User: The target is a MarR family DNA-binding transcriptional regulator from Actinomycetes.

Target sequence: MTSHALAAAVTTLHREAAALYALIGREFGLTTQQAQLLCVLTSDRPSFSELATTLGCDRTNVTGMIDRLERRGLLARERDSEDRRVNRVTATQEGEQLIVRLRERFAESVADRFSRLTPEEHDRLAALATALTPGTAPNSKH

Starting nanobody, numbered sequentially: EVQLVESGGGLVQAGGSLRLSCVASGITLDLNKQAWYRQPPGNERDWVATISRRRTKYADSVKGRFTVSRDNAKNTLYLQMNSLEPEDTATYYCWDFQSWIWGQGTLVTVSS

Co-folded model of the target and the binder:
């Protein structure tokens, strides 16, 4: 019973996040998945496979998103220096500018959508979500 | 509990130099990617420079004048700013890509 309630909550949060990415994507002329890709570009020059895993989509979709973002001058692809079969992605100067604006708008939209939560509830939600992130523990080892 | 604290801002004459610091606690900078951004008065925040392991990138407007670096022993990010111009006047922020955390900012004013 408790696991069913948690599953429903996770489904609700996923739907809310998708709606926020769609909203912000429209403001910047991006699809929902393109906005999500730019918001999660956290690692140094991720491979296409790493992005597919992070986004939960197949590599064909990632390739298409990167092609379009590259044509718009926001991303650039590079071959991996150690494995020529691997392509990696970096943001251009225009991409770096857009990413910061996109993330700020996303954070503002989250604050607005979740305004019914008290500050304490906001902090608890953020802490719980951080604790669930793979490879990250509370108070990680720096 | 992640904190980034910028310092080193101030008033400087055009052509001068300034070194900004960003001290991190709650994270280890060496493991992640960080950036410097700046917000000119009345404008939006602009990207300045990004650093990761052994790689740096710079906005065209600062290339050749600014250098980003890290001191892992002090868990500190630096921005060395040379040949400053009035257009460099802004509040400078450091940013950690993993935690989505900004510092409080440090003001740099470049007078003509």
């Amino acid at each position: 019973m408790t696991s069913h309630a948690l599953a429903a909550a996770v489904t609700t949060l996923h739907r809310e996040a998708a709606a926020l990415y769609a909203l912000i994507g429209r403001e910047f002329g991006l699809t929902t998945q393109q906005a999500q890709l730019l918001c999660v570009l956290t690692s140094d020059r991720p491979s296409f496979s790493e992005l597919a895993t992070t986004l939960g989509c197949d590599r064909t979709n990632v390739t298409g998103m990167i092609d379009r973002l590259e044509r718009r001058g926001l991303l650039a692809r590079e071959r991996d220096s150690e494995d020529r079969r691997v392509n990696r992605v970096t943001a251009t100067q225009e991409g770096e500018q857009l990413i910061v604006r996109l993330r700020e708008r996303f954070a503002e939209s989250v604050a607005d959508r979740f305004s019914r939560l008290t500050p304490e509830e906001h902090d608890r939600l953020a802490a719980l979500a951080t604790a669930l992130t793979p490879g990250t523990a509370p108070n990680s080892k720096h | 509990e992640v904190q980034l604290v910028e310092s080193g801002g101030g008033l400087v004459q055009a052509g001068g130099s300034l070194r900004l610091s960003c001290v991190a606690s709650g994270i280890t900078l060496d493991l992640n990617k960080q950036a410097w951004y700046r917000q000119p008065p009345g404008n939006e925040r602009d990207w300045v420079a990004t650093i990761s392991r052994r790689r740096t990138k710079y906005a065209d407007s600062v290339k050749g004048r600014f250098t980003v670096s890290r001191d892992n022993a002090k868990n500190t990010l630096y921005l060395q700013m040379n040949s400053l111009e009035p257009e460099d006047t802004a509040t400078y922020y450091c940013w950690d890509f993993q935690s989505w955390i900004w510092g409080q900012g440090t003001l740099v004013t470049v007078s003509s």

Model: All structures and outcomes here are computed predictions, and real binding may differ.

User: Is Asp30Arg + Ser52Tyr + Phe97Tyr bad news for binding? The binder's Asp30 has no steady contact, Ser52 hydrogen-bonds to target Asp44, and Phe97 grazes target Leu41, Thr42, Glu96 and Arg103.

Model: Yes, it is predicted to be bad news. No reliable pose emerges, and the three mutations' effects cannot be separated.

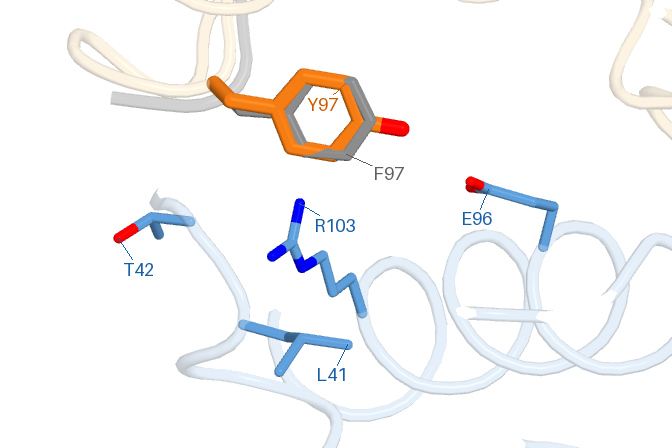
Phe97Tyr overlaid on the earlier pose near target Thr42 and Glu96, with the old side chain gray, the new orange and target residues blue. Here and below, any dashes link polar atoms that lie close in one sampled model; a bond that most other predictions lack is treated as absent in the text.

User: Does Thr28Ser + Ser52His + Arg55His improve or spoil binding? Thr28 has no steady contact, Ser52 bonds to target Asp44, and Arg55 lies against the target's like-charged Arg45.

Model: It is expected to spoil it. The pose becomes uncertain, possibly because histidine crowds the space serine occupies, so the starting design remains the incumbent.

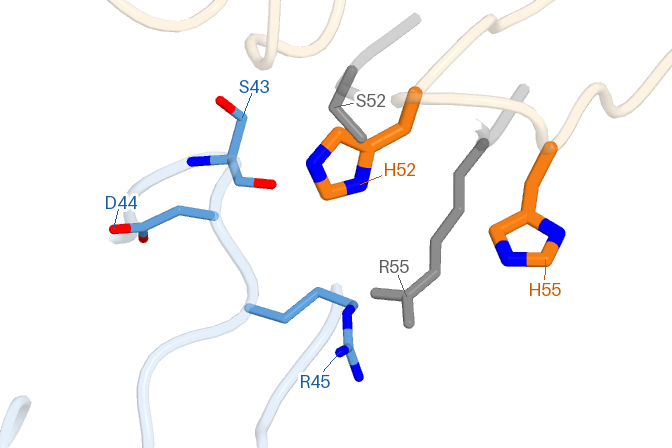
Ser52His and Arg55His near target Asp44 and Arg45.

User: Does Gly26Pro + Lys57Arg + Ala59Val push affinity up or down? Gly26 has no steady contact, Lys57 bonds to target Thr90, Ala91 and Glu96, and Ala59 brushes target Gln93.

Model: Neither direction, by the prediction. Arg57 keeps the backbone bond to Ala91 and the salt bridge with Glu96 but loses Thr90, while Val59 packs against Gln93. These small changes may cancel, and none is kept.

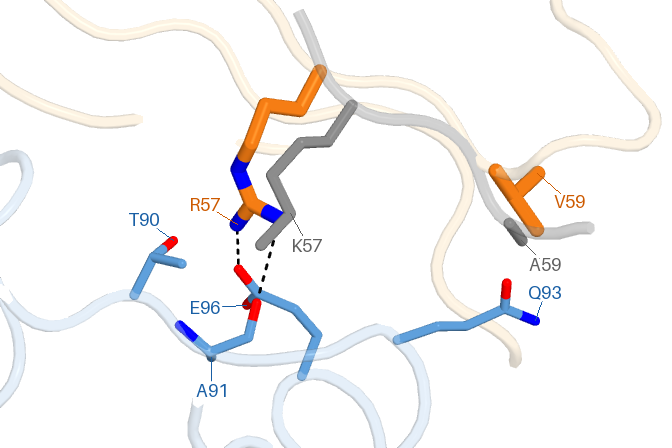
Lys57Arg and Ala59Val with target Thr90, Ala91, Gln93 and Glu96.

User: What's the effect of Lys33Asp + Thr50Arg + Arg55Glu? Lys33 grazes target residues 41 to 43, Thr50 grazes target Glu96, and Arg55 rests on target Arg45.

Model: Negative, as modelled. Both Arg50 and Glu55 look complementary in charge to their target neighbors, yet the mutant finds no dependable pose. The cause is unclear.

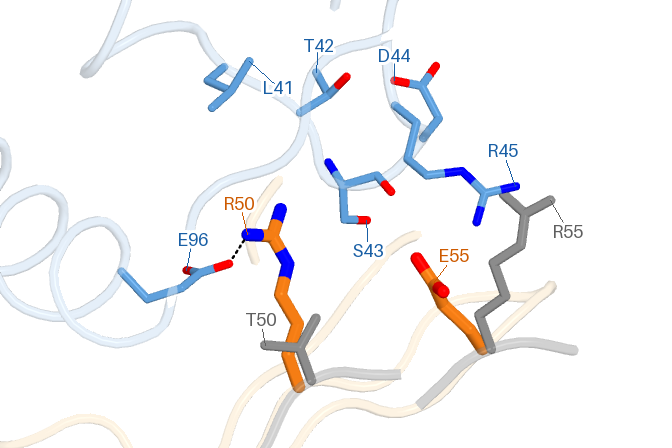
Arg55Glu and Thr50Arg with target Asp44, Arg45 and Glu96.

User: Is Ser52Asp alone bad news? That serine packs against target Asp44 and hydrogen-bonds to it.

Model: Yes, the prediction is worse, with no trustworthy pose. Aspartate probably replaces a hydrogen-bond donor with a negative charge that Asp44 repels.

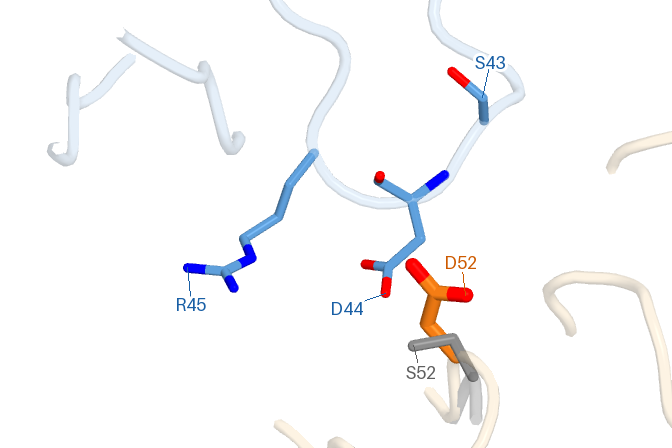
Ser52Asp overlaid on the earlier pose beside target Ser43, Asp44 and Arg45.

User: Does Phe97Tyr by itself improve or spoil binding? This CDR3 ring only skims target Leu41, Thr42, Glu96 and Arg103.

Model: It improves predicted binding and becomes the incumbent. Tyr97 packs against Thr42 and Glu96, hydrogen-bonds to Glu96, and uses its backbone to bond to Arg103. The binder's Lys33 also engages target Leu41 and Thr42. The added hydroxyl likely anchors a loose ring, which suggests that the first mutant suffers from its other mutations.

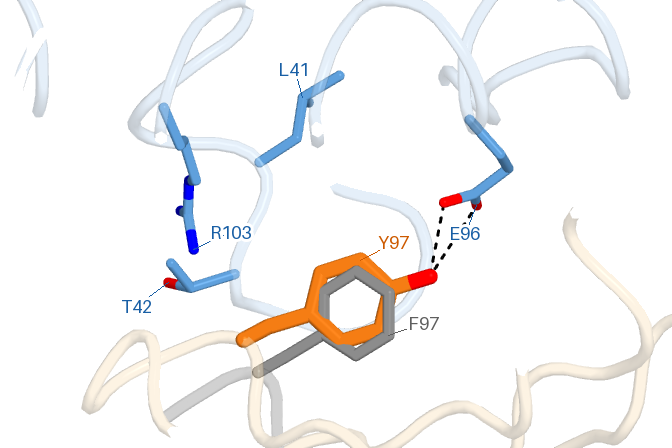
Phe97Tyr among target Leu41, Thr42, Glu96 and Arg103.

User: Does Thr28Ile push affinity up or down? Thr28, in CDR1, has no steady contact.

Model: Neither, in the model. Ile28 only brushes target Gly135 and Ala137, probably too lightly to matter, and is not kept.

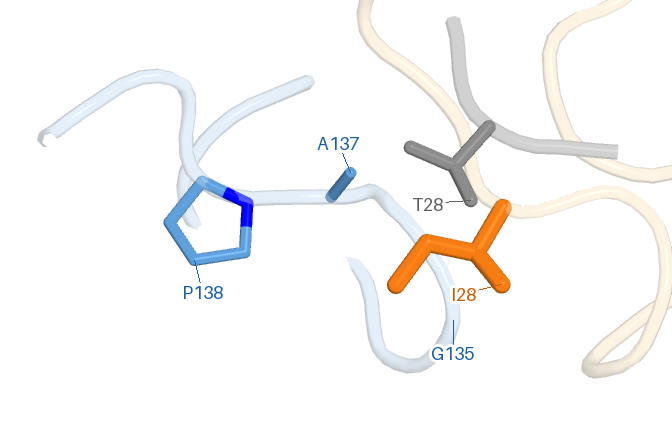
Thr28Ile near target Gly135, Ala137 and Pro138.

User: What's the effect of Gln34Val? Gln34 also lacks steady target contacts.

Model: Positive, as predicted, making this the incumbent. The contacts don't explain it: Val34 makes none, and the binder's Lys33 loses its bond to target Leu41. Valine may suit the nanobody's own fold.

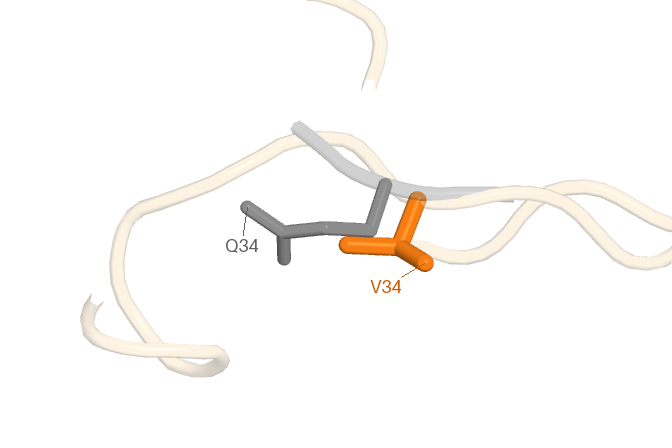
Gln34Val, with no target residue close enough to draw.

User: Is Thr50Ile bad news? Thr50, in CDR2, lightly touches target Glu96.

Model: Yes, predicted binding is far worse. Ile50 packs against Glu96, and the binder's Lys33 and Trp47 gain polar contacts, but its Tyr37, Lys57 and Asp60 lose hydrogen bonds to target Glu96, Thr90 and Gln93, respectively. A larger, nonpolar group seems to disturb this polar network.

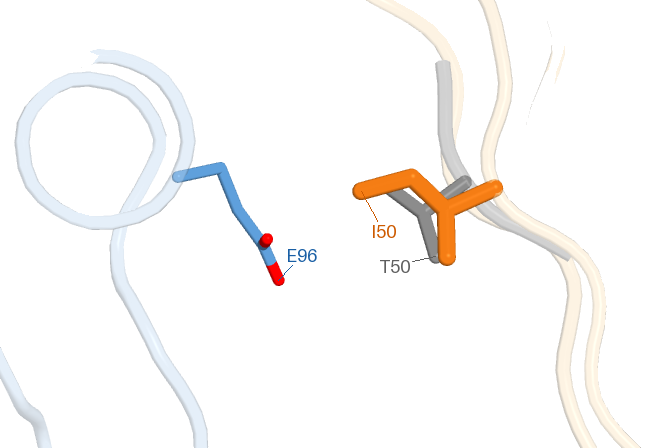
Thr50Ile beside target Glu96.

User: Does Ser52Gly + Arg54Asp + Lys57Arg improve or spoil binding? Ser52 bonds to target Asp44, Arg54 grazes it, and Lys57 holds target Thr90, Ala91 and Glu96.

Model: It is expected to improve it, and this mutant becomes the incumbent. Gly52 only brushes Asp44, but the backbones of binder residues 53 and 54 now hydrogen-bond to it. Asp54 forms a salt bridge with target Arg45 despite lying near Asp44's like charge, and Arg57 keeps all three partners. Glycine may let CDR2 settle closer, though no single mutation can be credited.

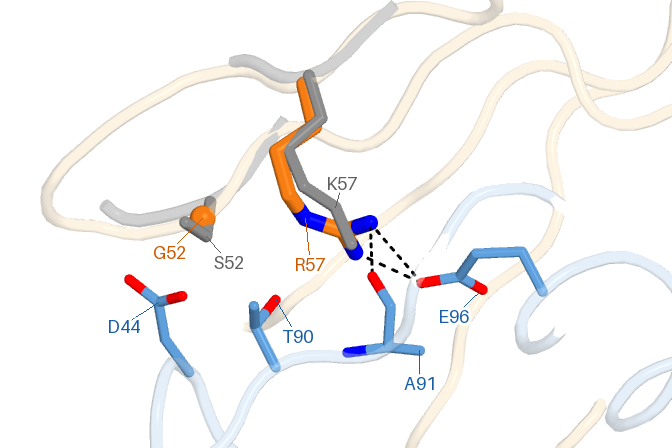
Lys57Arg and Ser52Gly with target Asp44, Thr90, Ala91 and Glu96.

User: Does Gly52Arg + Arg53Thr + Arg55Lys push affinity up or down? Gly52 skims target Asp44, Arg53's backbone bonds to it, and Arg55 sits near target Arg45 while pairing with target Glu78.

Model: Down, the model says. Arg52 forms a salt bridge with Asp44 but presses against positive Arg45. The pose shifts, Thr53 and Lys55 make no steady contact, and the binder's Asp54 loses its backbone bond to Asp44. One new charge pair apparently cannot repay those losses.

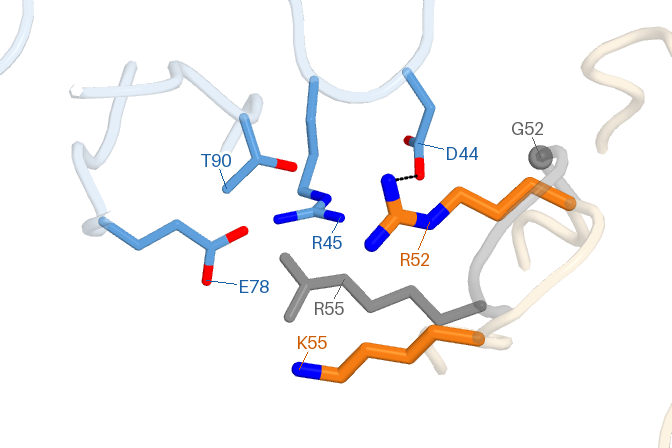
Gly52Arg and Arg55Lys with target Asp44, Arg45 and Glu78.

User: What does Asn32His + Arg57Lys + Tyr97His do? Asn32 has no steady contact, Arg57 holds target Thr90, Ala91 and Glu96, and Tyr97 engages target Thr42, Glu96 and Arg103.

Model: Neutral, as computed, so the incumbent stays. Lys57 makes the same bonds. His97 loses Glu96 but packs on Thr42 and hydrogen-bonds to Arg103, while the binder's Lys33 gains contacts with target Leu41 and Ser43. Another polar ring seems workable at 97.

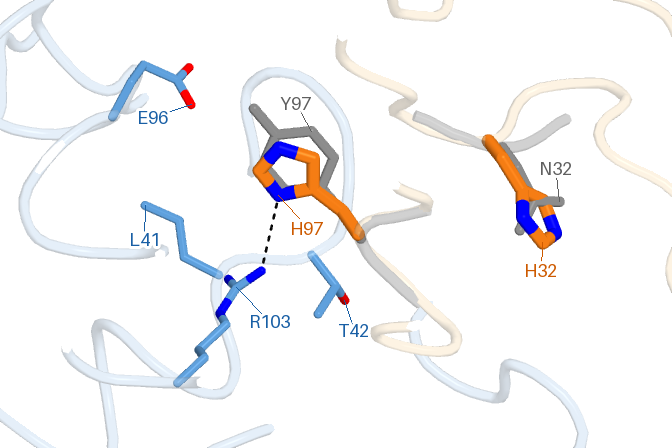
Tyr97His and Asn32His with target Thr42, Glu96 and Arg103.

User: Is Asp30Glu + Asn32His + Arg55Ser bad news? Asp30 and Asn32 have no steady contacts, and Arg55 pairs with target Glu78 close to target Arg45.

Model: No, it is predicted to be good news, and all three carry forward. Ser55 bonds to target Asp44 through both side chain and backbone, and packs on Arg45. The binder's Lys33 engages target Thr42 and Ser43, though its Asp54 loses the salt bridge with Arg45. Trading repulsion for hydrogen bonds plausibly helps, but Glu30 and His32 could contribute without touching the target.

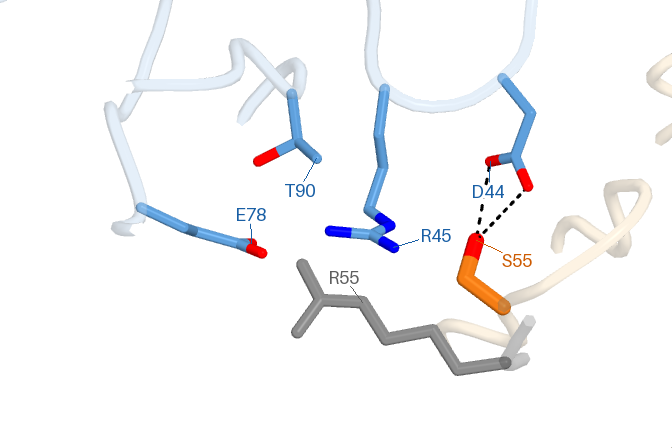
Arg55Ser with target Asp44, Arg45 and Glu78.

User: Does Gly52Leu + Asp54Leu + Tyr97Leu improve or spoil binding? Gly52 grazes target Asp44, Asp54's backbone bonds to it, and Tyr97 contacts target Thr42, Glu96 and Arg103.

Model: It spoils predicted binding badly, leaving no credible pose. Leucine side chains cannot hydrogen-bond and probably suit these charged patches poorly, though their individual effects are unknown.

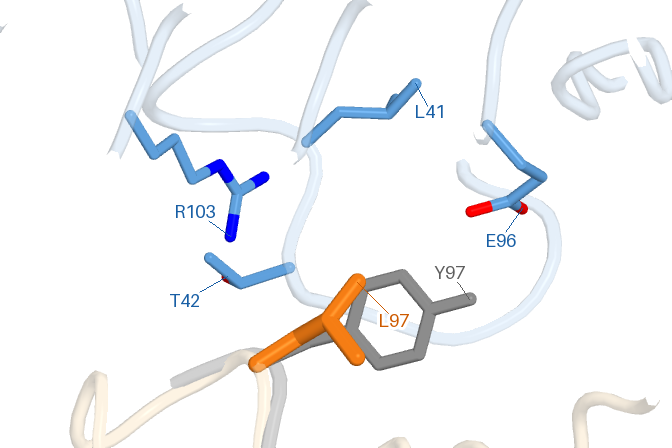
Tyr97Leu overlaid on the earlier pose near target Thr42, Glu96 and Arg103.

User: Does Gly26Ser + Leu31Ile + Ser55Lys push affinity up or down? Gly26 and Leu31 have no steady contacts, while Ser55 bonds to target Asp44 and packs on target Arg45.

Model: Down, in the prediction. Lys55 pairs with target Glu78 but gives up the bonds to Asp44 and puts positive charge beside Arg45. That exchange is the likeliest cause, since the other two positions still make no steady contact.

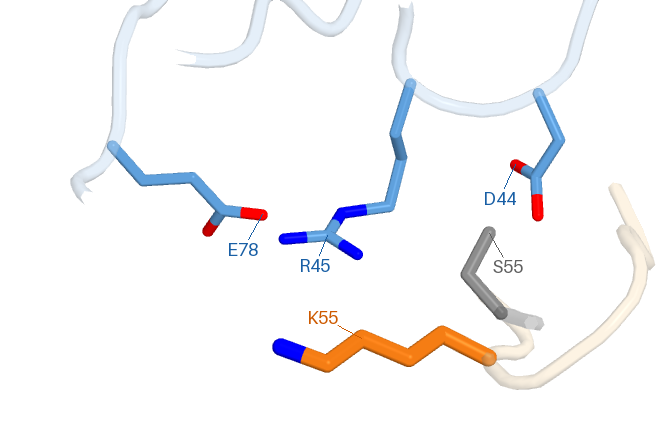
Ser55Lys with target Asp44, Arg45 and Glu78.

User: Which design is best overall?

Model: The incumbent carries Asp30Glu + Asn32His + Gln34Val + Ser52Gly + Arg54Asp + Arg55Ser + Lys57Arg + Phe97Tyr. It is predicted to bind far better than the start, with a confidently modelled interface.

Final sequence: EVQLVESGGGLVQAGGSLRLSCVASGITLELHKVAWYRQPPGNERDWVATIGRDSTRYADSVKGRFTVSRDNAKNTLYLQMNSLEPEDTATYYCWDYQSWIWGQGTLVTVSS

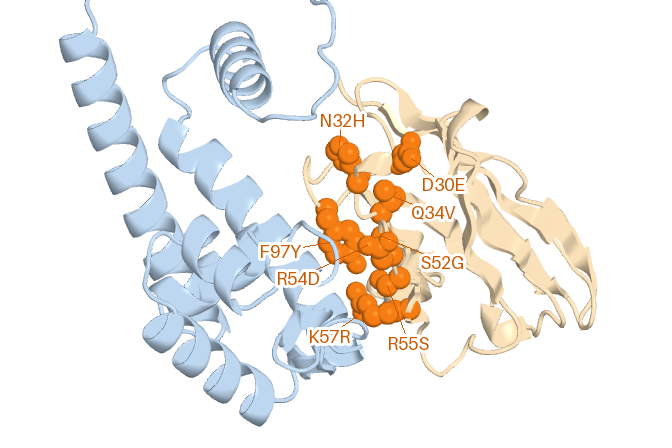
The final complex, target pale blue and binder pale orange, with side chains that differ from the start as orange spheres.

User: What does this target want from a binder?

Model: The predictions favor aromatic packing bordered by hydrogen bonds. The binder's Tyr37, Trp47, Trp95, Trp100 and Trp102, never varied here, cover the target helix from Gln93 to Phe106, with Asp46 and Asp60 adding hydrogen bonds. Position 97 favors a polar ring such as tyrosine, and 57 takes lysine or arginine to pair with target Glu96. Valine is preferred to glutamine at 34, for unclear reasons.

At the target's loop from Thr42 to Arg45, the predictions favor Lys33 and a compact CDR2, with glycine at 52, serine at 55 and backbone bonds from 53 to 55 reaching target Asp44. They disfavor aspartate at 52 and isoleucine at 50 and, on the weaker evidence of combined mutations, bulk at 52, positive charge at 55 and leucines across the polar contacts.